# Recognition of ubiquitin-conjugating enzyme E2 S by a nanobody

Target, ubiquitin-conjugating enzyme E2 S: MASAGTMSNNVENLSPQIIRGVVKEMQDLVNNPPEGIKVQINEEDVTDIQAFIDGPAGTPYVGGLFKVKLTLGKGFPTEPPKAYFLTKIFHPNVAANGEICVNTLKKDWKSDLGIKHILLTIKCLLIVPNAESALNEEAGKLLLEHYDDYSQRAKMMTEIHAQVRKLYFKYTVIQ

Starting nanobody (both chains numbered sequentially): DVQLQASGGGSVQAGGSLRLSCVASQNNFTIFMAGWYRQVPGSQRERVALIFGDIPKYAGSVEGRFTISRDNAKNSIYLQMNNLKPEDSAVYYCRALFDGYYWGQGTQVTVSS

A model of the two together, with the target as the first chain:
């Protein structure tokens, strides 16, 4: 059974005004999704933000479907969300536990930025990895020094872990 | 705080129709996400229908027979239930997201054969 900590609802940690803003933005993302990005709504916790990002064309991630999760902490929106890949990926800026180190999320964060901006930033990171902020040192080194090896490893991990399946599991929460 | 008042339950013969209503006490909020759930004693509460924005979703057992809708001017959520079956008998609960999540009181639906 899930522990009490894993069942806690972040909605209670945010002000009503912030919750209304999150809901409006998520509704817009569902109705007007950016290309290659599709959000999933968790009706039990609207602050549990999950999305699928298509591997961009022209990258070793092409053909993959990557699930990401954003965690809105108590400091949101003053502090940026934490972001995680739930799909395993070989990428310089993604730690072994899936955490995404996005310097622009931390350094350039403004409280009026939105969830869409974060998701688009993650998509851009798939296109232009940042070797200077490598959480995966092997991937960062390969990116800089042996790009063909980096690309083959990233493509292999995409084929193993991020292959598109029938859409059934992709839409089980909200169609 | 917001109170959700569900109504419209009752007894009906199989093949009949009922319309459930769920009215929120006014706080001048738009209903962004709402759903209808049902529970038979001894079972887990199951989601019957959900609406987020303008996008409805239904449980497979009710798809094509039930329609969820929302009237923001009246702060109300509806469930139109057509072609009712005895297995649809349950206590029906509405749930909505405004500035937090709220549950309504249940309304009993009984479908006789």
């Amino acid at each position: 059974m899930a522990s009490a900590g894993t069942m806690s609802n972040n909605v209670e940690n945010l002000s009503p005004q912030i919750i209304r803003g999150v809901v409006k933005e998520m509704q817009d993302l569902v109705n007007n999704p950016p290309e290659g990005i599709k959000v999933q709504i968790n009706e039990e916790d609207v602050t549990d933000i999950q999305a699928f990002i298509d591997g961009p064309a022209g990258t070793p991630y092409v053909g993959g479907l990557f699930k990401v999760k954003l965690t809105l902490g108590k400091g949101f929106p003053t502090e940026p969300p934490k972001a995680y890949f739930l799909t395993k990926i070989f990428h310089p800026n993604v730690a072994a536990n899936g955490e995404i180190c996005v310097n622009t999320l931390k350094k350039d964060w403004k409280s009026d930025l939105g969830i869409k901006h974060i998701l688009l930033t993650i998509k851009c990171l798939l296109i232009v990895p940042n070797a200077e902020s490598a959480l995966n040192e092997e991937a960062g080194k390969l990116l800089l020094e042996h790009y063909d090896d980096y690309s083959q490893r990233a493509k292999m991990m995409t084929e193993i872990h991020a292959q598109v399946r029938k859409l059934y599991f992709k839409y089980t929460v909200i169609q | 705080d917001v109170q959700l008042q569900a109504s419209g339950g009752g007894s009906v013969q199989a093949g009949g129709s009922l319309r459930l209503s769920c009215v929120a006490s006014q706080n001048n909020f738009t209903i962004f996400m709402a759903g209808w759930y049902r529970q038979v004693p001894g079972s887990q509460r199951e989601r019957v229908a959900l609406i987020f924005g303008d996008i409805p979703k239904y449980a497979g057992s009710v798809e094509g027979r039930f329609t969820i809708s929302r009237d923001n001017a009246k702060n109300s959520i509806y469930l139109q239930m057509n072609n009712l079956k005895p297995e649809d008998s349950a206590v029906y609960y509405c749930r909505a997201l405004f500035d937090g999540y709220y549950w309504g009181q249940g309304t009993q639906v009984t479908v006789s054969s």

All structures here were modeled, so every effect on binding is a prediction rather than a measurement.

Step 1. The modeled complex suggested that F32W+L97V loosened binding relative to the reference, meaning the best design so far, here the starting nanobody. The swaps enlarged an aromatic residue in CDR1 and shortened an aliphatic one in CDR3. Neither design could be placed reliably on the target, so contacts offered no explanation. Both swaps were discarded.

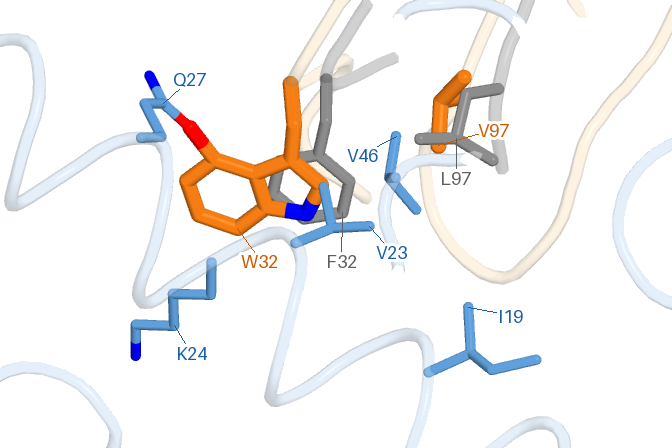
F32W+L97V near target I19, V23, K24, Q27 and V46, with old side chains gray, new ones orange and target residues blue. Each close-up shows one of several predicted models, with close polar atoms joined by dashes; the text follows the consensus of the predictions, so the two can differ.

Step 2. For variant T30E, predicted affinity was far higher than for the reference. The nanobody now adopted a defined pose, yet the new CDR1 glutamate made no persistent contact with the target. Its charge may have favored an approach to a basic patch, but the contacts did not establish this. T30E became the reference.

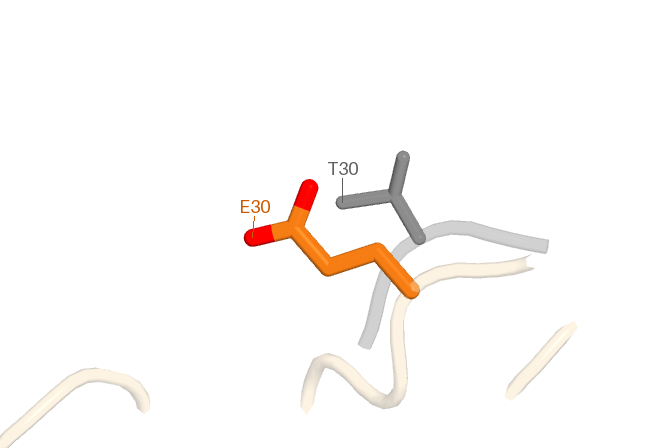
T30E, with no target residue close enough to be drawn.

Step 3. L97Q was predicted to be strongly unfavorable for binding. In the reference, this CDR3 leucine lay against target V23 and V46; with glutamine, the model found no dependable binding position. A polar amide was probably a poor partner for valines, which offer no side-chain hydrogen bonds to repay the loss of water. Leucine stayed.

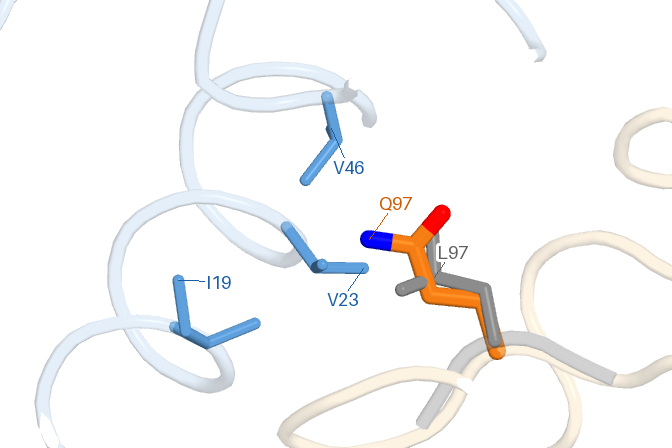
L97Q laid onto the earlier design's pose, near target I19, V23 and V46.

Step 4. The F32L+L97A variant was expected to bind far less avidly than the reference. Binder F32 had rested on target V23, K24 and Q27, and L97 on V23 and V46. With both side chains smaller, the pose became uncertain. Loss of nonpolar surface around target V23 was a plausible cause, though the effects could not be separated. The pair was dropped.

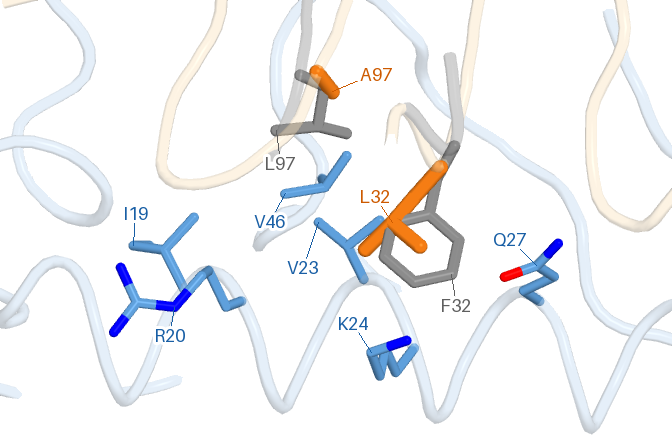
F32L+L97A near target I19, R20, V23, K24, Q27 and V46.

Step 5. Modeling F32M suggested essentially unchanged binding. The methionine kept target V23 and K24 but exchanged Q27 for R20 as the nanobody shifted. Binder E30 gained a salt bridge to target R20, while F29 and M33 reached target P16 and V46, respectively; L97 lost target V23. These gains and losses apparently balanced, and phenylalanine was retained.

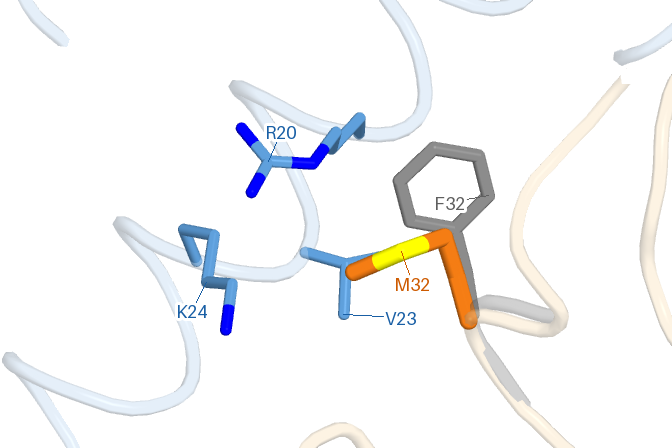
F32M near target R20, V23 and K24, with the old binder laid onto the new pose.

Step 6. With F52W+L97Y, recognition of the target was predicted to deteriorate sharply. In CDR2, F52 had contacted target Q27, V30 and I41. Tryptophan gave up V30, added V23, M26 and V46, and hydrogen-bonded to the N42 backbone. Y97 kept target V46 but traded V23 for M7. The pose moved, forming an E30 salt bridge to target R20 but separating binder F32, D99 and Y101 from target K24, P16 and V11, respectively. The larger rings may together have displaced the loops, and neither was kept.

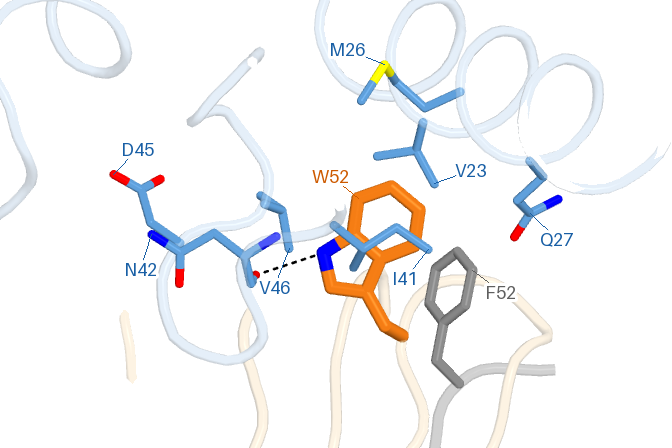
F52W near target V23, M26, Q27, I41, N42, D45 and V46.

Step 7. The modeled complex indicated that G100R tightened binding. The CDR3 glycine had only grazed target I19. Arginine formed a salt bridge with target E12, hydrogen-bonded to the L14 backbone and lay against P16. Its length and positive charge seemed to suit an acidic site beyond the reach of glycine. G100R joined T30E in the reference.

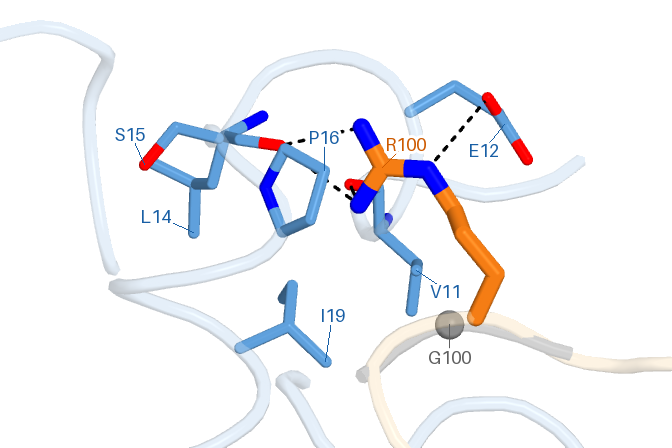
G100R near target V11, E12, L14, S15, P16 and I19.

Step 8. Variant D99G had lower predicted affinity than the reference. The CDR3 aspartate had leaned on target P16, whereas glycine only skimmed V11, E12 and P16. In the shifted pose, binder E30 paired with target R20 and F32 reached P16. However, framework Y37 lost its hydrogen bond to target E44, F52 lost V30 and L97 lost V23. Glycine may have left the loop too flexible, and aspartate stayed.

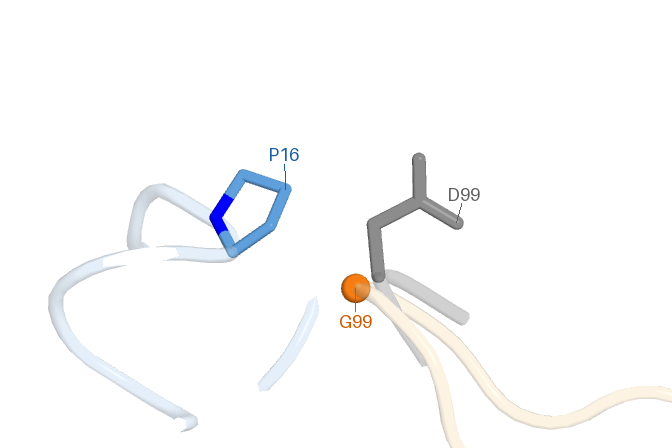
D99G near target P16, with the old binder laid onto the new pose.

Step 9. F52L+K57I, both in CDR2, was computed to be favorable for binding. F52 had touched target M26, Q27, V30 and I41; leucine settled against V23, M26 and I41. K57 had lacked a lasting partner, whereas isoleucine met target V173. The nanobody shifted, bringing F32 onto target P16 and I19 and E30 into a salt bridge with R20. Contacts of binder Y37 with target E44, L97 with V23 and D99 with P16 were lost. A better aliphatic fit was plausible, though neither swap could be credited alone. Both entered the reference.

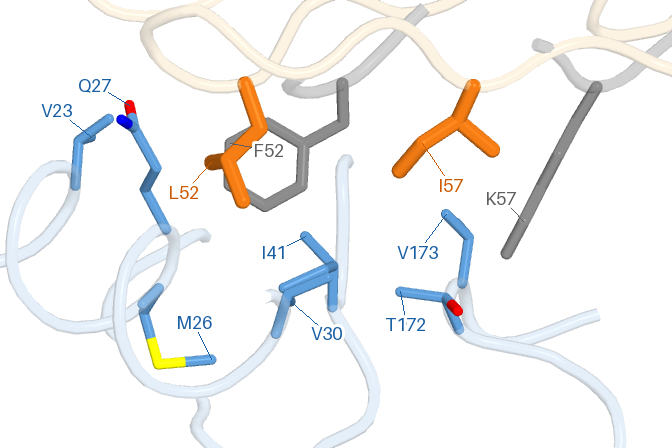
F52L+K57I near target V23, M26, Q27, V30, I41, T172 and V173.

Step 10. The F98L variant was predicted to bind less avidly than the reference. The CDR3 phenylalanine had covered target P16, while leucine found no regular partner. Binder F32 also lost target V23, L97 lost I19, and R95 lost its salt bridge to E43. Aromatic faces pair well with proline rings, and this pairing may have steadied neighboring contacts. F98 was retained.

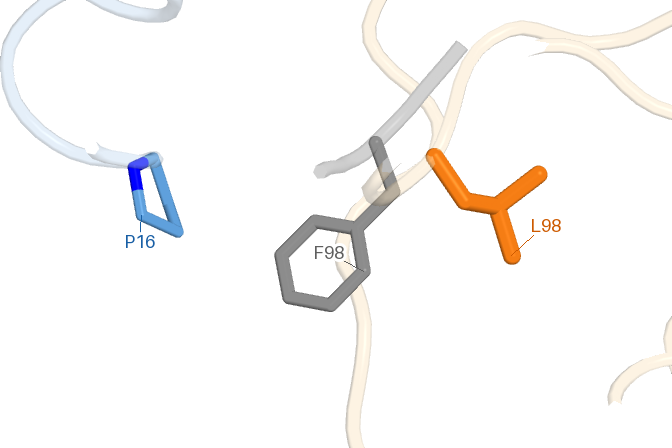
F98L near target P16.

Step 11. Modeling R95I suggested much poorer binding. At the base of CDR3, arginine had formed salt bridges with target E43 and E44; isoleucine scarcely reached E43. Binder W103 gained contacts with target G5 and M7, but I57 lost V173 and F98 lost P16. The acidic loop had probably been deprived of an important countercharge. The swap was rejected.

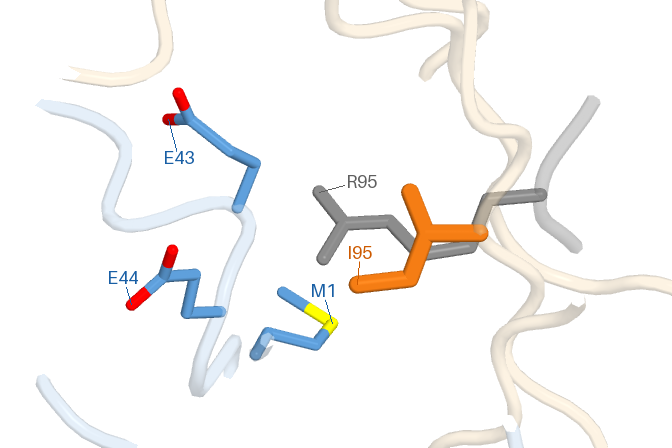
R95I near target M1, E43 and E44.

Step 12. With R95N, recognition was expected to deteriorate. Asparagine likewise replaced the salt bridges with a marginal contact to target E43. Binder L52 moved from target V23 toward Q27 and V30, while Y37 lost its hydrogen bond to E43 and framework R47 lost V173. The penalty was milder than with isoleucine, but polarity alone apparently could not replace charge and reach. R95 stayed.

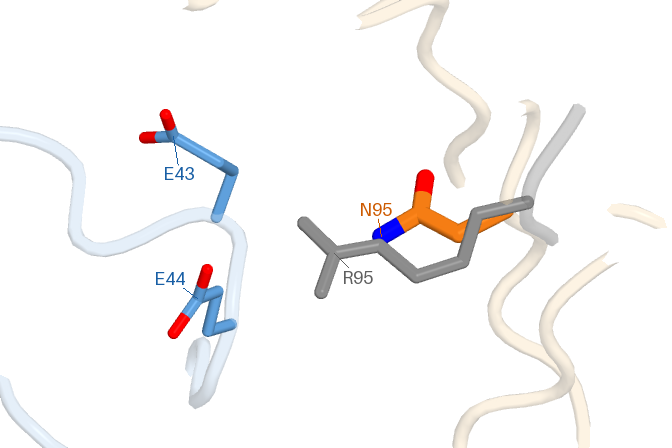
R95N near target E43 and E44.

Step 13. The modeled complex suggested that F32P loosened binding. Phenylalanine had spanned P16, I19, R20 and V23 on the target helix, whereas proline reached only R20 and V23. The salt bridges from binder E30 to target R20 and from R95 to E43 disappeared, as did the contact of F98 with P16. Proline probably covered too little surface and may have constrained CDR1. It was not adopted.

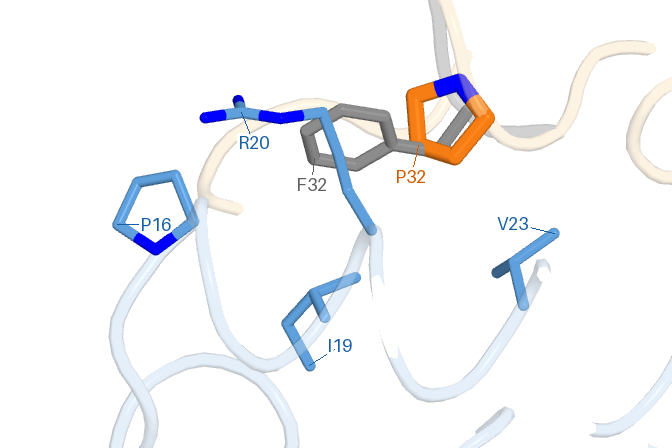
F32P near target P16, I19, R20 and V23.

Step 14. For variant L97S, predicted affinity was far lower. Leucine had by now nestled among target V11, I19 and V46, and serine left the nanobody without a reliable pose. A small polar side chain presumably could not fill this hydrophobic site. Together with the glutamine result, this pointed to a need for nonpolar character, and L97 remained.

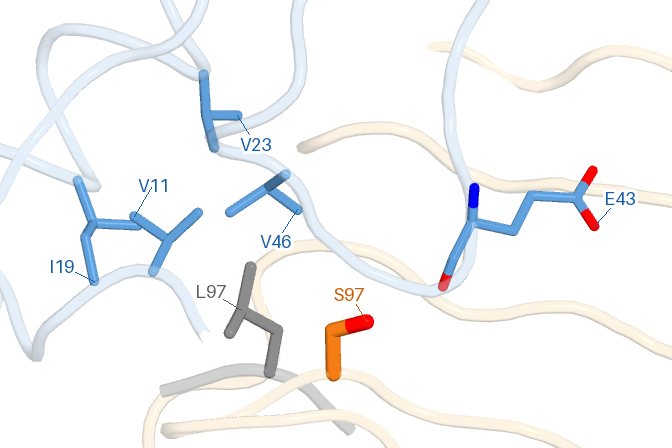
L97S near target V11, I19, V23, E43 and V46.

Step 15. F32Y+D99E was predicted to be unfavorable for binding. Tyrosine preserved the phenylalanine's contacts with target P16, I19, R20 and V23 and added a hydrogen bond to the P16 backbone. E99 pressed on target P16, which aspartate had lately only brushed, but binder F98 lost that proline. Competition for P16 might have outweighed the new bond, though neither swap was isolated. Both were set aside.

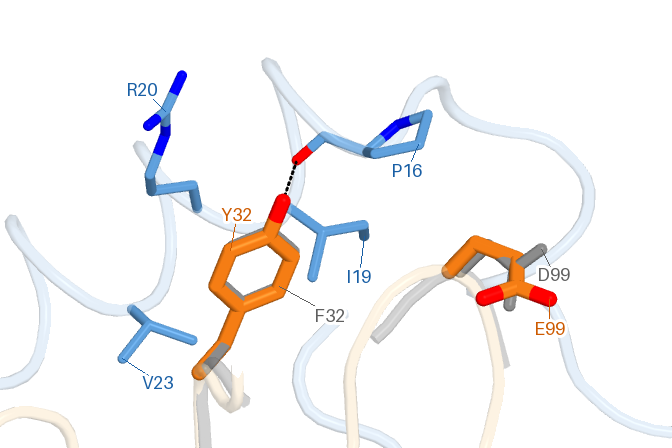
F32Y+D99E near target P16, I19, R20 and V23.

Step 16. The Y101E variant was expected to bind far less avidly than the reference. This CDR3 tyrosine had lain against target N9, V11, E43, E44 and D45, hydrogen-bonding to the backbone of E43, D45 and V46. With glutamate, no trustworthy pose emerged. The swap removed the ring and brought negative charge to an acidic loop, and both probably mattered. Tyrosine stayed.

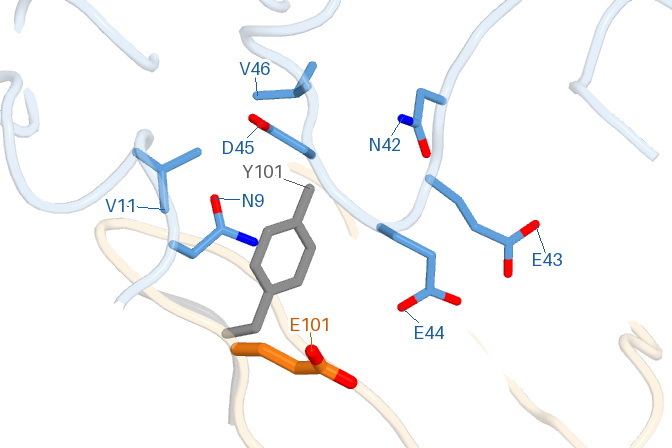
Y101E laid onto the earlier design's pose, near target N9, V11 and N42 through V46.

Step 17. Modeling I55G suggested poorer binding. The CDR2 isoleucine had covered target Q27, V30 and N31, while glycine made only a glancing contact with Q27. Binder R95 gained contacts with target E43 and E44, but L52 lost M26, R47 lost V173 and D54 lost its backbone hydrogen bond to Q27. The branched side chain seemed to brace CDR2 against the helix, and it was kept.

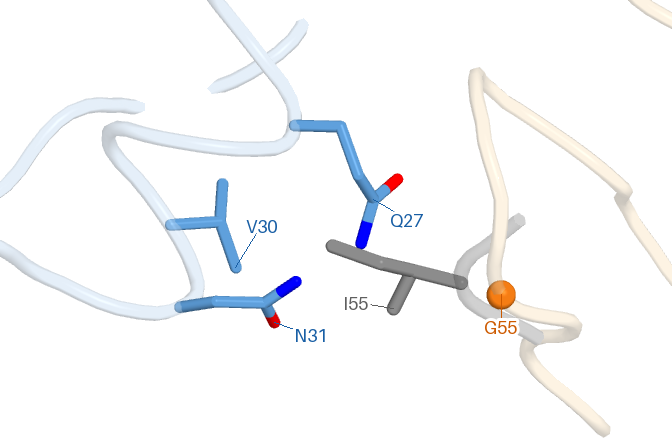
I55G near target Q27, V30 and N31.

Step 18. With Y101W, recognition was predicted to deteriorate sharply. The tyrosine's close fit and hydrogen bonds to the target's E43–V46 loop gave way to an unresolved pose. Aromatic character was evidently insufficient: tryptophan is bulkier and lacks the hydroxyl, so it probably could not reproduce that geometry. Y101 was retained.

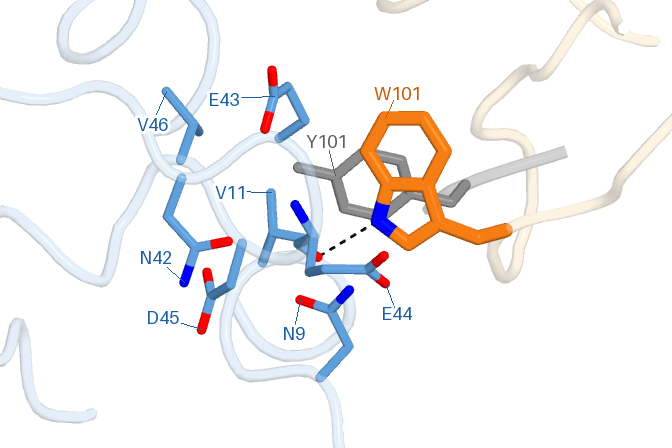
Y101W near target N9, V11 and N42 through V46.

The best design overall was T30E+F52L+K57I+G100R, reached at step 9. It was predicted to bind far better than the starting nanobody, with a confidently modeled interface.

Final sequence: DVQLQASGGGSVQAGGSLRLSCVASQNNFEIFMAGWYRQVPGSQRERVALILGDIPIYAGSVEGRFTISRDNAKNSIYLQMNNLKPEDSAVYYCRALFDRYYWGQGTQVTVSS

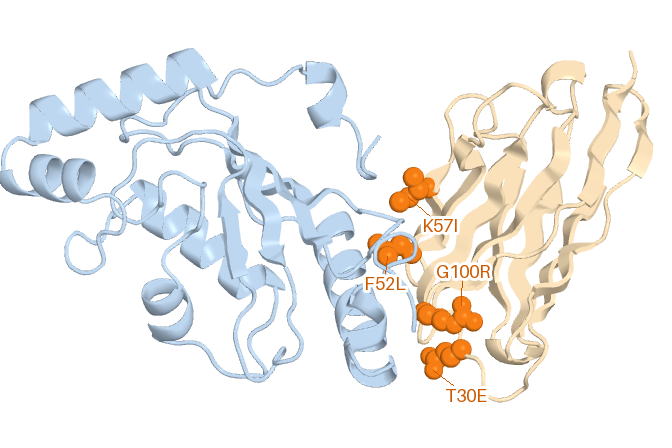
The final complex, with the target pale blue, the binder pale orange and side chains that differ from the start as orange spheres.

For this target, the predictions favored a binder that covered the helix from P16 to N31 with nonpolar side chains while meeting the E43–V46 loop with positive charge and hydrogen bonds. The core needed leucine at binder position 97, arginine at 95 and tyrosine at 101, with framework Y37 and R47 also engaging target E43. Along the helix, the models favored phenylalanine at 98, a large hydrophobe at 32 (methionine did about as well in an earlier pose) and isoleucine at 55. L52 and I57 were favored as a pair. At the edges, the preferred residues were glutamate at 30, finally paired with target R20, and arginine at 100, which still touched target E12 although its salt bridge did not persist.

The predictions argued against polar residues at 97, neutral ones at 95, glutamate or tryptophan at 101, proline at 32, leucine at 98 and glycine at 55 or 99. They also disfavored the combined enlargement of 52 and 97, where new local contacts came at the expense of others across the interface.